# Mutating an antibody Fv against a bacterial UPF0033 domain-containing protein

The target was a bacterial UPF0033 domain-containing protein, with this sequence: MMSGAPEQTVESLDLKGEVCPYTFVKTKLALEELQSGQVLRVIVDNPGSAANVPRSLHSEGHVVVDVTQLNDTDWAITVKKA

The starting antibody Fv, numbered sequentially along each of its VH and VL chains, was: VH: QVQLQESGPGLVKPSETLSLTCTVSGFSVSRYSVHWVRQAPGKGLEWLGVIFPLGMTIYNTPFTSRLTISVDTSKNQFSLKLSSVTAADTAVYYCARQNDMPFDHWGQGTLVTVSS VL: EIVLTQSPDFQSVTPKEKVTITCRASQSINNFLHWYQQKPDQSPKLLIKHVNELQSGIPSRFSGSGSGTDFTLTINSLEAEDAATYYCQQINSRPFTFGQGTKLEIK

This is the structural model for those sequences.
């Protein structure tokens, strides 16, 4: 599911079932397909990734817009590519 | 129903540390990001920083050396500490919940005056 | 840092009038723009999210539009209770910033 204004498309990346470091690696690869300023919404299902992926994205200069726990097992990480 | 309530001393002396608590109810502090925003008397809103689920923090650049935001999930409380305060830090301080990007619920705010 | 410049700073308005408040960003913020209403001695209240999405419980006389760098909040048929200061906010880039505010008063 994608949402956003006509000029901006939010891409989604479902990484449920993946673990670190692959959740971060796959997030980086997805961001490489995007233009600066585009937004990626990443779903992970483990607390290790939910904690570490946002920190790694922030340290690489991307904008972590939000992190939300969607239910008992899943988190959404919203990031804007720098 | 979602509620946030700021509390702390109303008066802080220059060079000391301002310390505030945001007590929440109606949502899990472990699921939503919380932001701190301040408003100097008669002025606009200034974003201070955020704490995300699982504890990651990001601070507005001028405050990175003075600001600490933390959470105690067992008490449903967020905390803000701002060290080495001056009169320029006099403001109403708000905590606000982030939901689907905007800040959908704000506390009532607490005035902190920095004065000798 | 992205500066949001609102116009006007202040406007004295008559009930039932249409009011338009603008917010201009110093660089593109795409659609990551929100509007808040702050009544005297109260905390801000979310009105509109993502440029044009009305928050639950907000009267339909409020609407938003725009994209990129130019955004507008419109109040169709102003009511006395709409006297407040209105702020735009961007969350496109850190630091997240607010416009300087637009104060509406009733004549």
């Amino acid at each position: 599911m994608m949402s956003g204004a006509p000029e901006q498309t939010v891409e989604s990346l479902d990484l449920k079932g993946e673990v670190c470091p692959y959740t971060f690696v796959k997030t980086k690869l997805a961001l490489e397909e995007l233009q600066s300023g585009q937004v990626l919404r990443v779903i992970v299902d483990n607390p290790g990734s939910a904690a570490n992926v946002p920190r790694s994205l922030h340290s690489e200069g991307h904008v972590v817009v939000d992190v939300t726990q969607l239910n008992d097992t899943d988190w959404a990480i919203t990031v804007k590519k720098a | 129903q979602v509620q946030l309530q700021e509390s702390g001393p109303g008066l802080v002396k220059p060079s000391e540390t301002l310390s505030l608590t945001c007590t929440v109810s109606g949502f899990s502090v472990s699921r939503y990001s919380v932001h701190w925003v301040r408003q100097a008397p008669g002025k606009g809103l200034e974003w201070l920083g955020v704490i995300f689920p699982l504890g990651m923090t990001i601070y507005n650049t001028p405050f990175t050396s003075r600001l600490t935001i933390s959470v105690d999930t067992s008490k449903n409380q967020f905390s803000l500490k701002l060290s080495s305060v001056t009169a320029a830090d006099t403001a109403v301080y708000y905590c606000a919940r982030q939901n689907d990007m905007p800040f959908d619920h704000w506390g009532q705010g607490t005035l902190v005056t920095v004065s000798s | 840092e992205i500066v949001l410049t609102q116009s006007p700073d202040f406007q004295s308005v008559t009930p039932k009038e249409k009011v338009t408040i603008t917010c201009r960003a110093s660089q593109s913020i795409n659609n990551f723009l929100h509007w808040y209403q702050q009544k005297p001695d109260q905390s801000p209240k979310l009105l509109i999210k993502h440029v044009n999405e009305l928050q639950s419980g907000i009267p339909s006389r409020f609407s938003g539009s725009g994209s990129g760098t130019d955004f507008t909040l419109t109040i169709n048929s102003l009511e006395a209770e709409d006297a407040a200061t209105y702020y735009c906010q961007q969350i496109n880039s850190r630091p997240f910033t607010f416009g300087q505010g637009t104060k509406l008063e009733i004549k």

All structures and binding outcomes described here were computed rather than measured.

1. The first round tried VL Asn52→Ser, which, compared with the starting design, was predicted to preserve affinity for the target. Neither side chain made a lasting target contact from this spot in CDR-L2, although the backbone of VL Asn92 picked up a hydrogen bond to target Lys80. The starting design remained the running best.

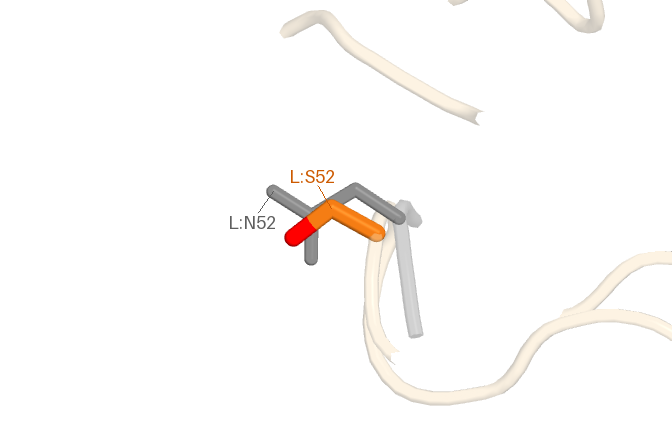
VL Asn52→Ser is shown with the old side chain gray and the new one orange; target residues, blue in these close-ups, are too distant to appear here. These views use one predicted model apiece and draw its polar contacts as dashes; some don't hold up in repeat predictions, and the text doesn't count them.

2. In terms of binding, VH Gln98→Leu in CDR-H3 was predicted to make the binder superior to the running best. Glutamine had hydrogen-bonded to the backbone of target Val65 and rested against target Asp66, and leucine kept only the latter contact. VH Ser33 also lost its bond to the target's Val67 backbone. In exchange, VH Met101 reached target Val39, while VL Phe32 and Asn92 gained contacts with target Lys80. Perhaps the shorter side chain let the surrounding loops settle better. The mutation was carried forward.

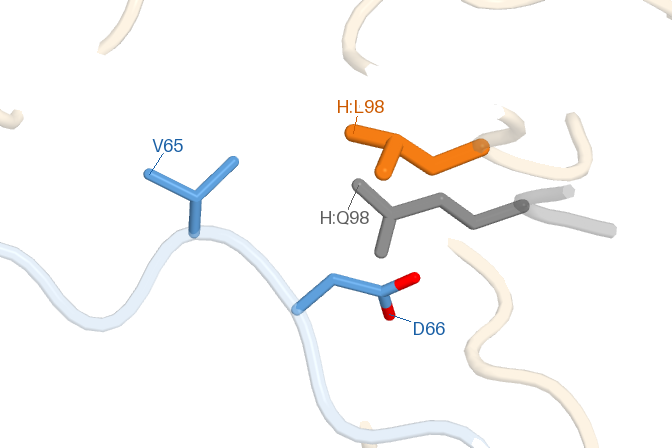
VH Gln98→Leu is shown beside target Val65 and Asp66.

3. Next to the running best, the VH Pro53→His variant was modelled to bind far worse. This CDR-H2 proline had sat against target Val67. Histidine instead met target Thr68 and Gln69 and hydrogen-bonded to target Trp75. New backbone bonds appeared elsewhere, but VH Arg31 lost its hold on target Gln69 and Asn71. A compact, rigid proline probably helped keep the neighbouring loops in place, and it stayed.

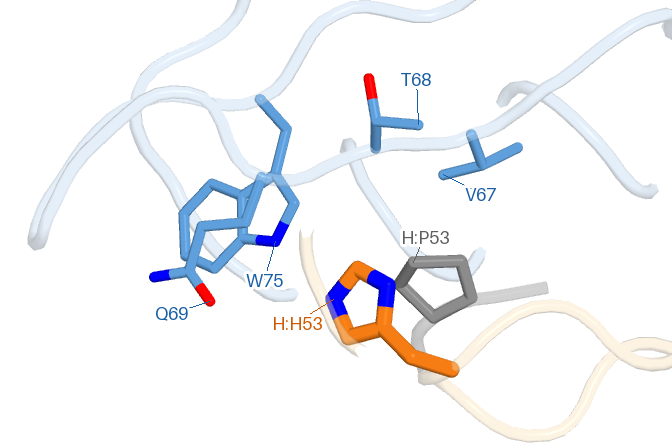
VH Pro53→His is shown with target Val67, Thr68, Gln69 and Trp75.

4. Together, VL Asn30→Asp and VL Phe96→Trp were predicted to enhance affinity over the running best. In CDR-L1, asparagine had grazed target Ser36 and Gly37, and aspartate grazed only the glycine. In CDR-L3, phenylalanine had brushed target Val63, and tryptophan brushed target Val65 as well. The larger ring may have covered those valines better, but such faint contacts explained little, and neither mutation was tested alone. Both were carried forward.

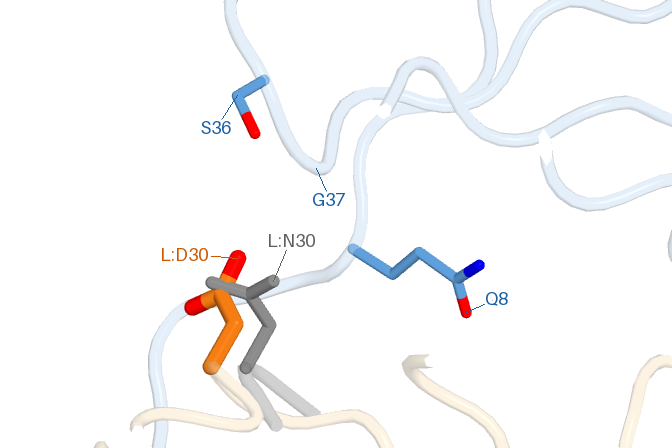
VL Asn30→Asp is shown near target Gln8, Ser36 and Gly37.

5. Pairing VH Tyr32→His with VL Phe32→Leu was expected to leave binding on par with the running best. In CDR-H1, tyrosine had leaned on target Thr68, which histidine only skimmed. In CDR-L1, phenylalanine had covered target Gly37, Val39 and Lys80, while leucine reached just the lysine. Both smaller residues gave up packing with no evident net cost, and neither was adopted.

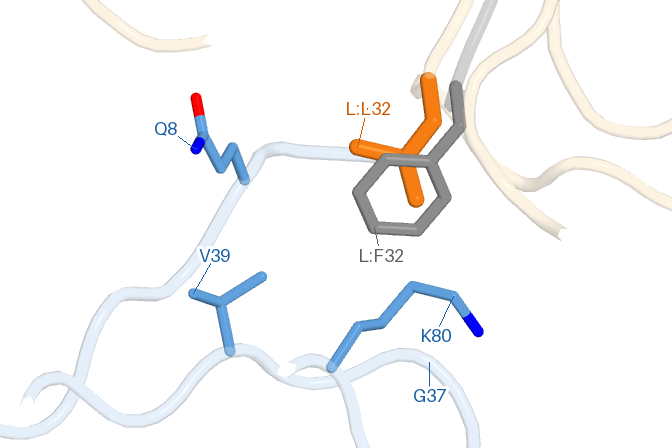
VL Phe32→Leu is shown with target Gln8, Gly37, Val39 and Lys80.

6. The VH Arg31→Tyr variant, altered in CDR-H1, was computed to bind as well as the running best. Tyrosine kept the backbone-to-backbone hydrogen bond with target Gln69 and the packing against target Gln69 and Asn71. The salt bridge to target Asp72 became a hydrogen bond, which suggested that the positive charge was dispensable. Arginine was retained.

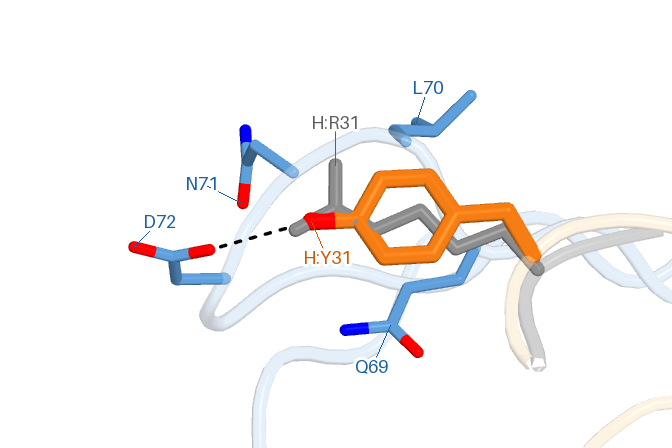
VH Arg31→Tyr is shown alongside target Gln69, Leu70, Asn71 and Asp72.

7. VL Arg94→Tyr in CDR-L3, compared with the running best, was predicted to enhance affinity. Arginine had lain against target His58 and hydrogen-bonded to it. Tyrosine instead settled onto target Val63 and bonded to the backbone of target Val64. An aromatic ring plausibly suited this valine-rich strand better than a flexible, charged side chain did. The mutation joined the running best.

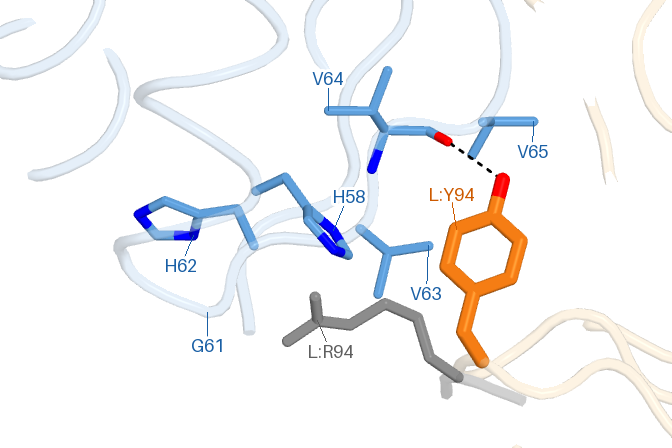
VL Arg94→Tyr is shown with target His58 and the stretch from Gly61 to Val65.

8. For binding the target, VL Phe32→Tyr was predicted to put the design level with the running best. The ring still covered target Gly37, Val39 and Lys80, and tyrosine added contact with target Gln8 and a hydrogen bond to the target's Gly37 backbone. VL Asn31 also bonded to the backbone of target Pro6. These new bonds may only have repaid the cost of displacing water. Phenylalanine stayed.

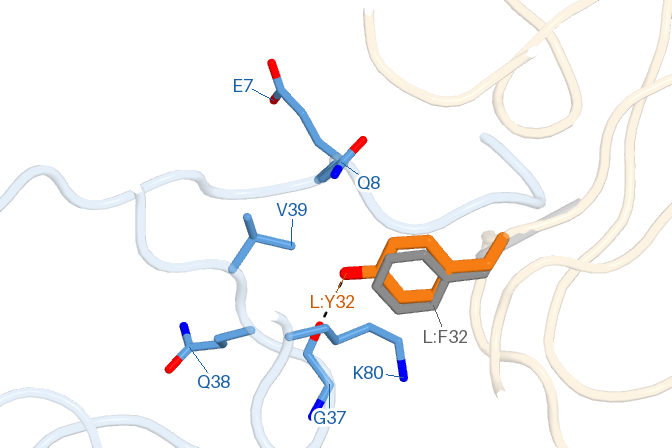
VL Phe32→Tyr is shown among target residues including Gln8, Gly37, Val39 and Lys80.

9. A variant carrying VH Leu54→Met and VL His50→Thr was modelled to bind about as well as the running best. In CDR-H2, methionine kept leucine's contacts with target Ala50, Ala51 and Trp75 and added target Pro47, all largely nonpolar partners. In CDR-L2, threonine lost histidine's glancing contact with target Gln8. Meanwhile, VH Met101 came away from target Val65. The mutations could each have been neutral or could have cancelled out, and neither was kept.

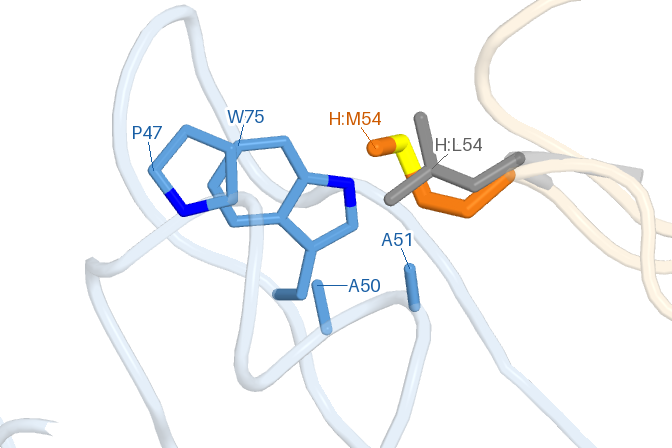
VH Leu54→Met is shown with target Pro47, Ala50, Ala51 and Trp75.

10. VH Ser33→Phe in CDR-H1 was predicted to reduce affinity sharply relative to the running best. Serine had hydrogen-bonded to target Asp66, whereas phenylalanine found no stable partner on the target. A small hydroxyl group suits a carboxylate, and the bulky ring probably both deprived the aspartate of that partner and fitted poorly in the space. Serine remained.

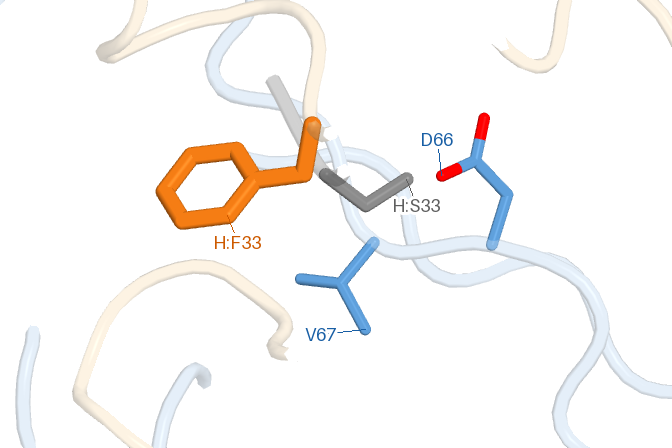
VH Ser33→Phe is shown next to target Asp66 and Val67.

11. In binding terms, VH Arg31→Ser was expected to make the design a match for the running best. Serine gave up the salt bridge to target Asp72 and the packing against target Gln69 and Asn71, and VH Tyr32 slipped off target Thr68. The backbone-to-backbone bond with target Gln69 survived, so the main chain seemed to matter more here than the side chain. The running best was unchanged.

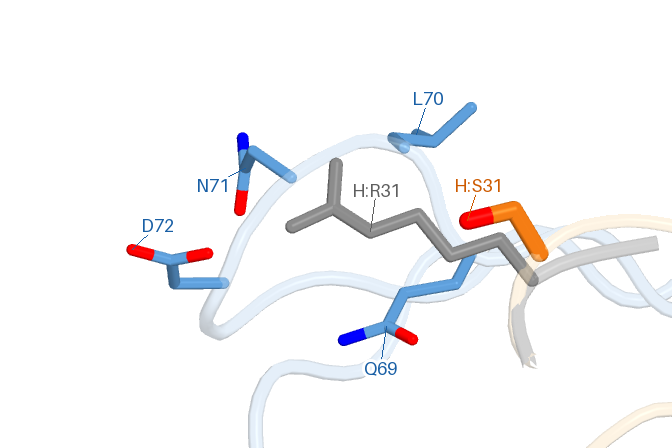
VH Arg31→Ser is shown with target Gln69, Leu70, Asn71 and Asp72.

12. Next to the running best, the VL Phe32→Trp variant was computed to bind equally well. Tryptophan held on to target Val39 and Lys80 but lost target Gly37, while VL Asn31 gained contact with target Ala5. Like tyrosine before it, the larger side chain appeared to fit without adding anything useful, and it was not taken up.

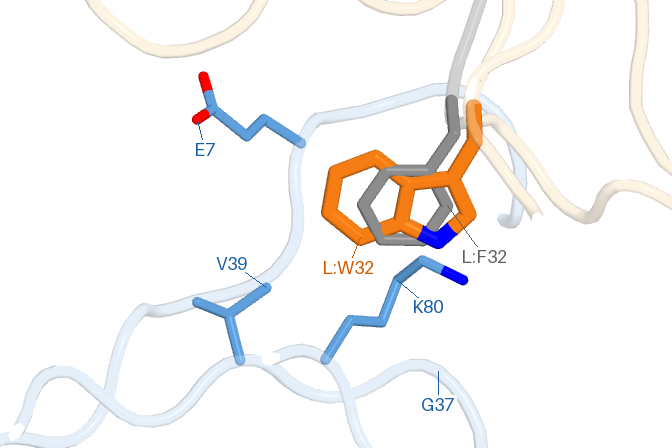
VL Phe32→Trp is shown beside target Glu7, Gly37, Val39 and Lys80.

13. VH Arg31→Lys, compared with the running best, was predicted to preserve affinity. Lysine kept the backbone bond and packing with target Gln69. It lost target Asn71 and, despite its charge, formed no salt bridge with target Asp72. Elsewhere, VL Asn31 hydrogen-bonded to target Gln8. Once again the side chain at VH position 31 seemed to count for little, and arginine stayed.

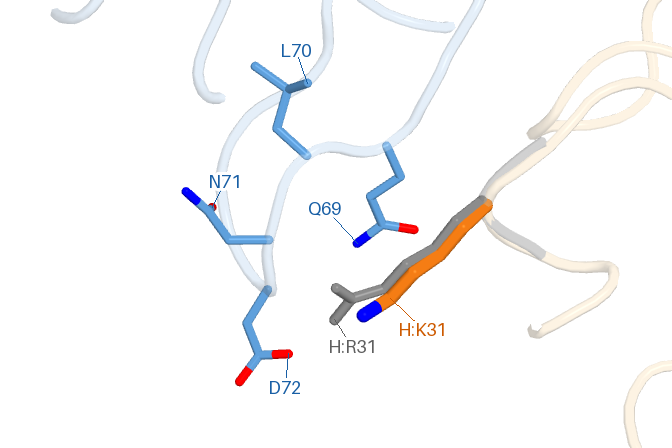
VH Arg31→Lys is shown near target Gln69, Leu70, Asn71 and Asp72.

14. VH Leu98→Asn was expected to leave the binder on par with the running best. Where leucine had simply rested on target Asp66, asparagine hydrogen-bonded to it and to the backbone of target Val65. The VH Asp100 backbone also bonded to target Asp66, while VL Phe32 lost target Gly37. Since a polar residue did as well as leucine, hydrophobicity alone was unlikely to explain round 2. Both are shorter than glutamine, so size offered a more consistent explanation. Leucine was retained.

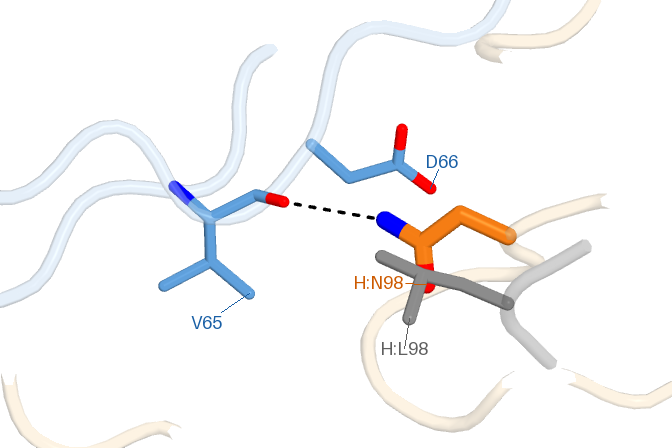
VH Leu98→Asn is shown with target Val65 and Asp66.

15. The VL Tyr94→Phe variant was modelled to bind about as well as the running best. Removing the hydroxyl removed the bond to the target's Val64 backbone, but the ring lay against target Val63 and Val64. This suggested that the gain in round 7 came from ring packing, or from losing arginine, more than from the hydrogen bond. Tyrosine stayed.

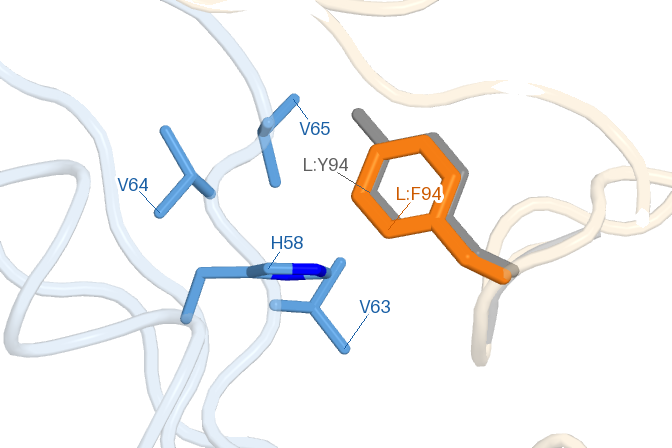
VL Tyr94→Phe is shown with target His58, Val63, Val64 and Val65.

16. VH Phe52→Trp in CDR-H2 was predicted to reduce affinity compared with the running best. Phenylalanine had spanned target Val64, Asp66 and Val67. Tryptophan kept the valines but traded the aspartate for target Pro54, which VH Met56 then ceased to contact. The larger ring may have crowded a neighbour in an already well-filled space. The mutation was dropped.

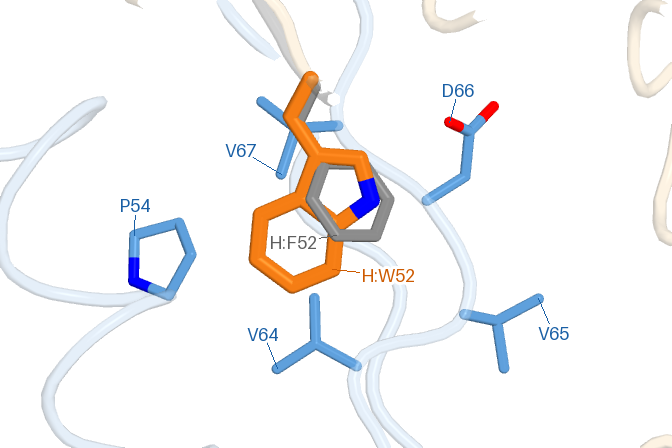
VH Phe52→Trp is shown with target Pro54 and the stretch from Val64 to Val67.

17. Combining VH Leu54→Asn with VL Glu53→Tyr was predicted to keep binding level with the running best. Asparagine exchanged leucine's packing on target Ala50, Ala51 and Trp75 for contact with target Val67, a hydrogen bond to the target's Ala50 backbone, and another from its own backbone to target Arg55. In CDR-L2, glutamate had scarcely reached target Gln8, whereas tyrosine lay against target Pro6 and Glu7 and bonded to their backbones. VL His50 gained target Glu7, but VH Tyr32 lost target Thr68 and VL Phe32 lost target Gly37. Gains and losses may have balanced, and neither mutation was carried forward.

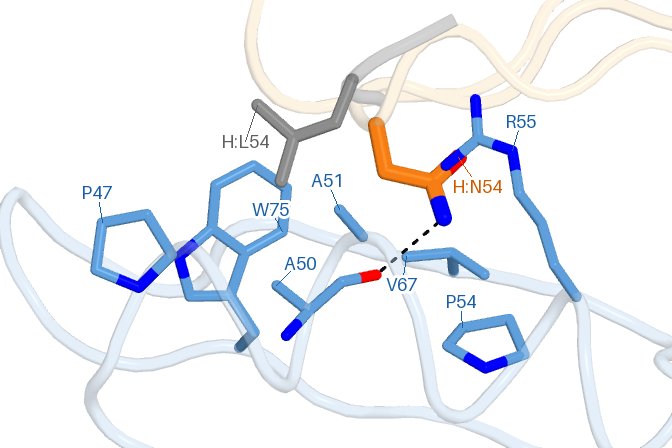
VH Leu54→Asn is shown among target residues including Ala50, Ala51, Arg55, Val67 and Trp75.

The best design overall was the one reached in round 7, carrying VH Gln98→Leu with VL Asn30→Asp, Arg94→Tyr and Phe96→Trp. It was predicted to bind far better than the starting design, and its interface was modelled with confidence.

Its sequence was: VH: QVQLQESGPGLVKPSETLSLTCTVSGFSVSRYSVHWVRQAPGKGLEWLGVIFPLGMTIYNTPFTSRLTISVDTSKNQFSLKLSSVTAADTAVYYCARLNDMPFDHWGQGTLVTVSS VL: EIVLTQSPDFQSVTPKEKVTITCRASQSIDNFLHWYQQKPDQSPKLLIKHVNELQSGIPSRFSGSGSGTDFTLTINSLEAEDAATYYCQQINSYPWTFGQGTKLEIK

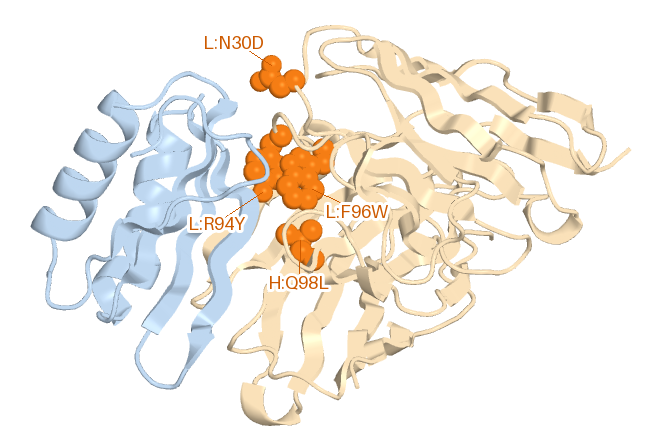
The whole final complex is shown with the target pale blue, the binder pale orange and the side chains that differ from the start as orange spheres.

So what did this target want from a binder? The predictions favored a close fit along the target strand from Val63 to Gln69. Around target Asp66, they favored a small hydrogen-bonding residue at VH 33, phenylalanine at VH 52, and leucine or asparagine over glutamine at VH 98. Beside target Val67, they favored the compact VH Pro53. Over target Val63 and Val64, they favored an aromatic ring at VL 94, with or without a hydroxyl. VL Trp96 lay against target Val65 in the final model, although its benefit was seen only together with VL Asp30.

Around that core, VH Leu54, Met56 and Ile58 covered the target's helical face, VH Met101 met target Val39 and Val65, and VL Asn92 bonded to target Lys80, though no round isolated their contributions. VH 31 accepted varied side chains, all of which kept the backbone bond to target Gln69, and VL 32 accepted leucine or any of the aromatics tried.

The changes to avoid, according to the predictions, were bulkier rings at VH 33, 52 and 53. Extra hydrogen bonds toward the target's N-terminal loop brought no evident gain, so the predictions favored fitting the central strand over collecting contacts at the rim.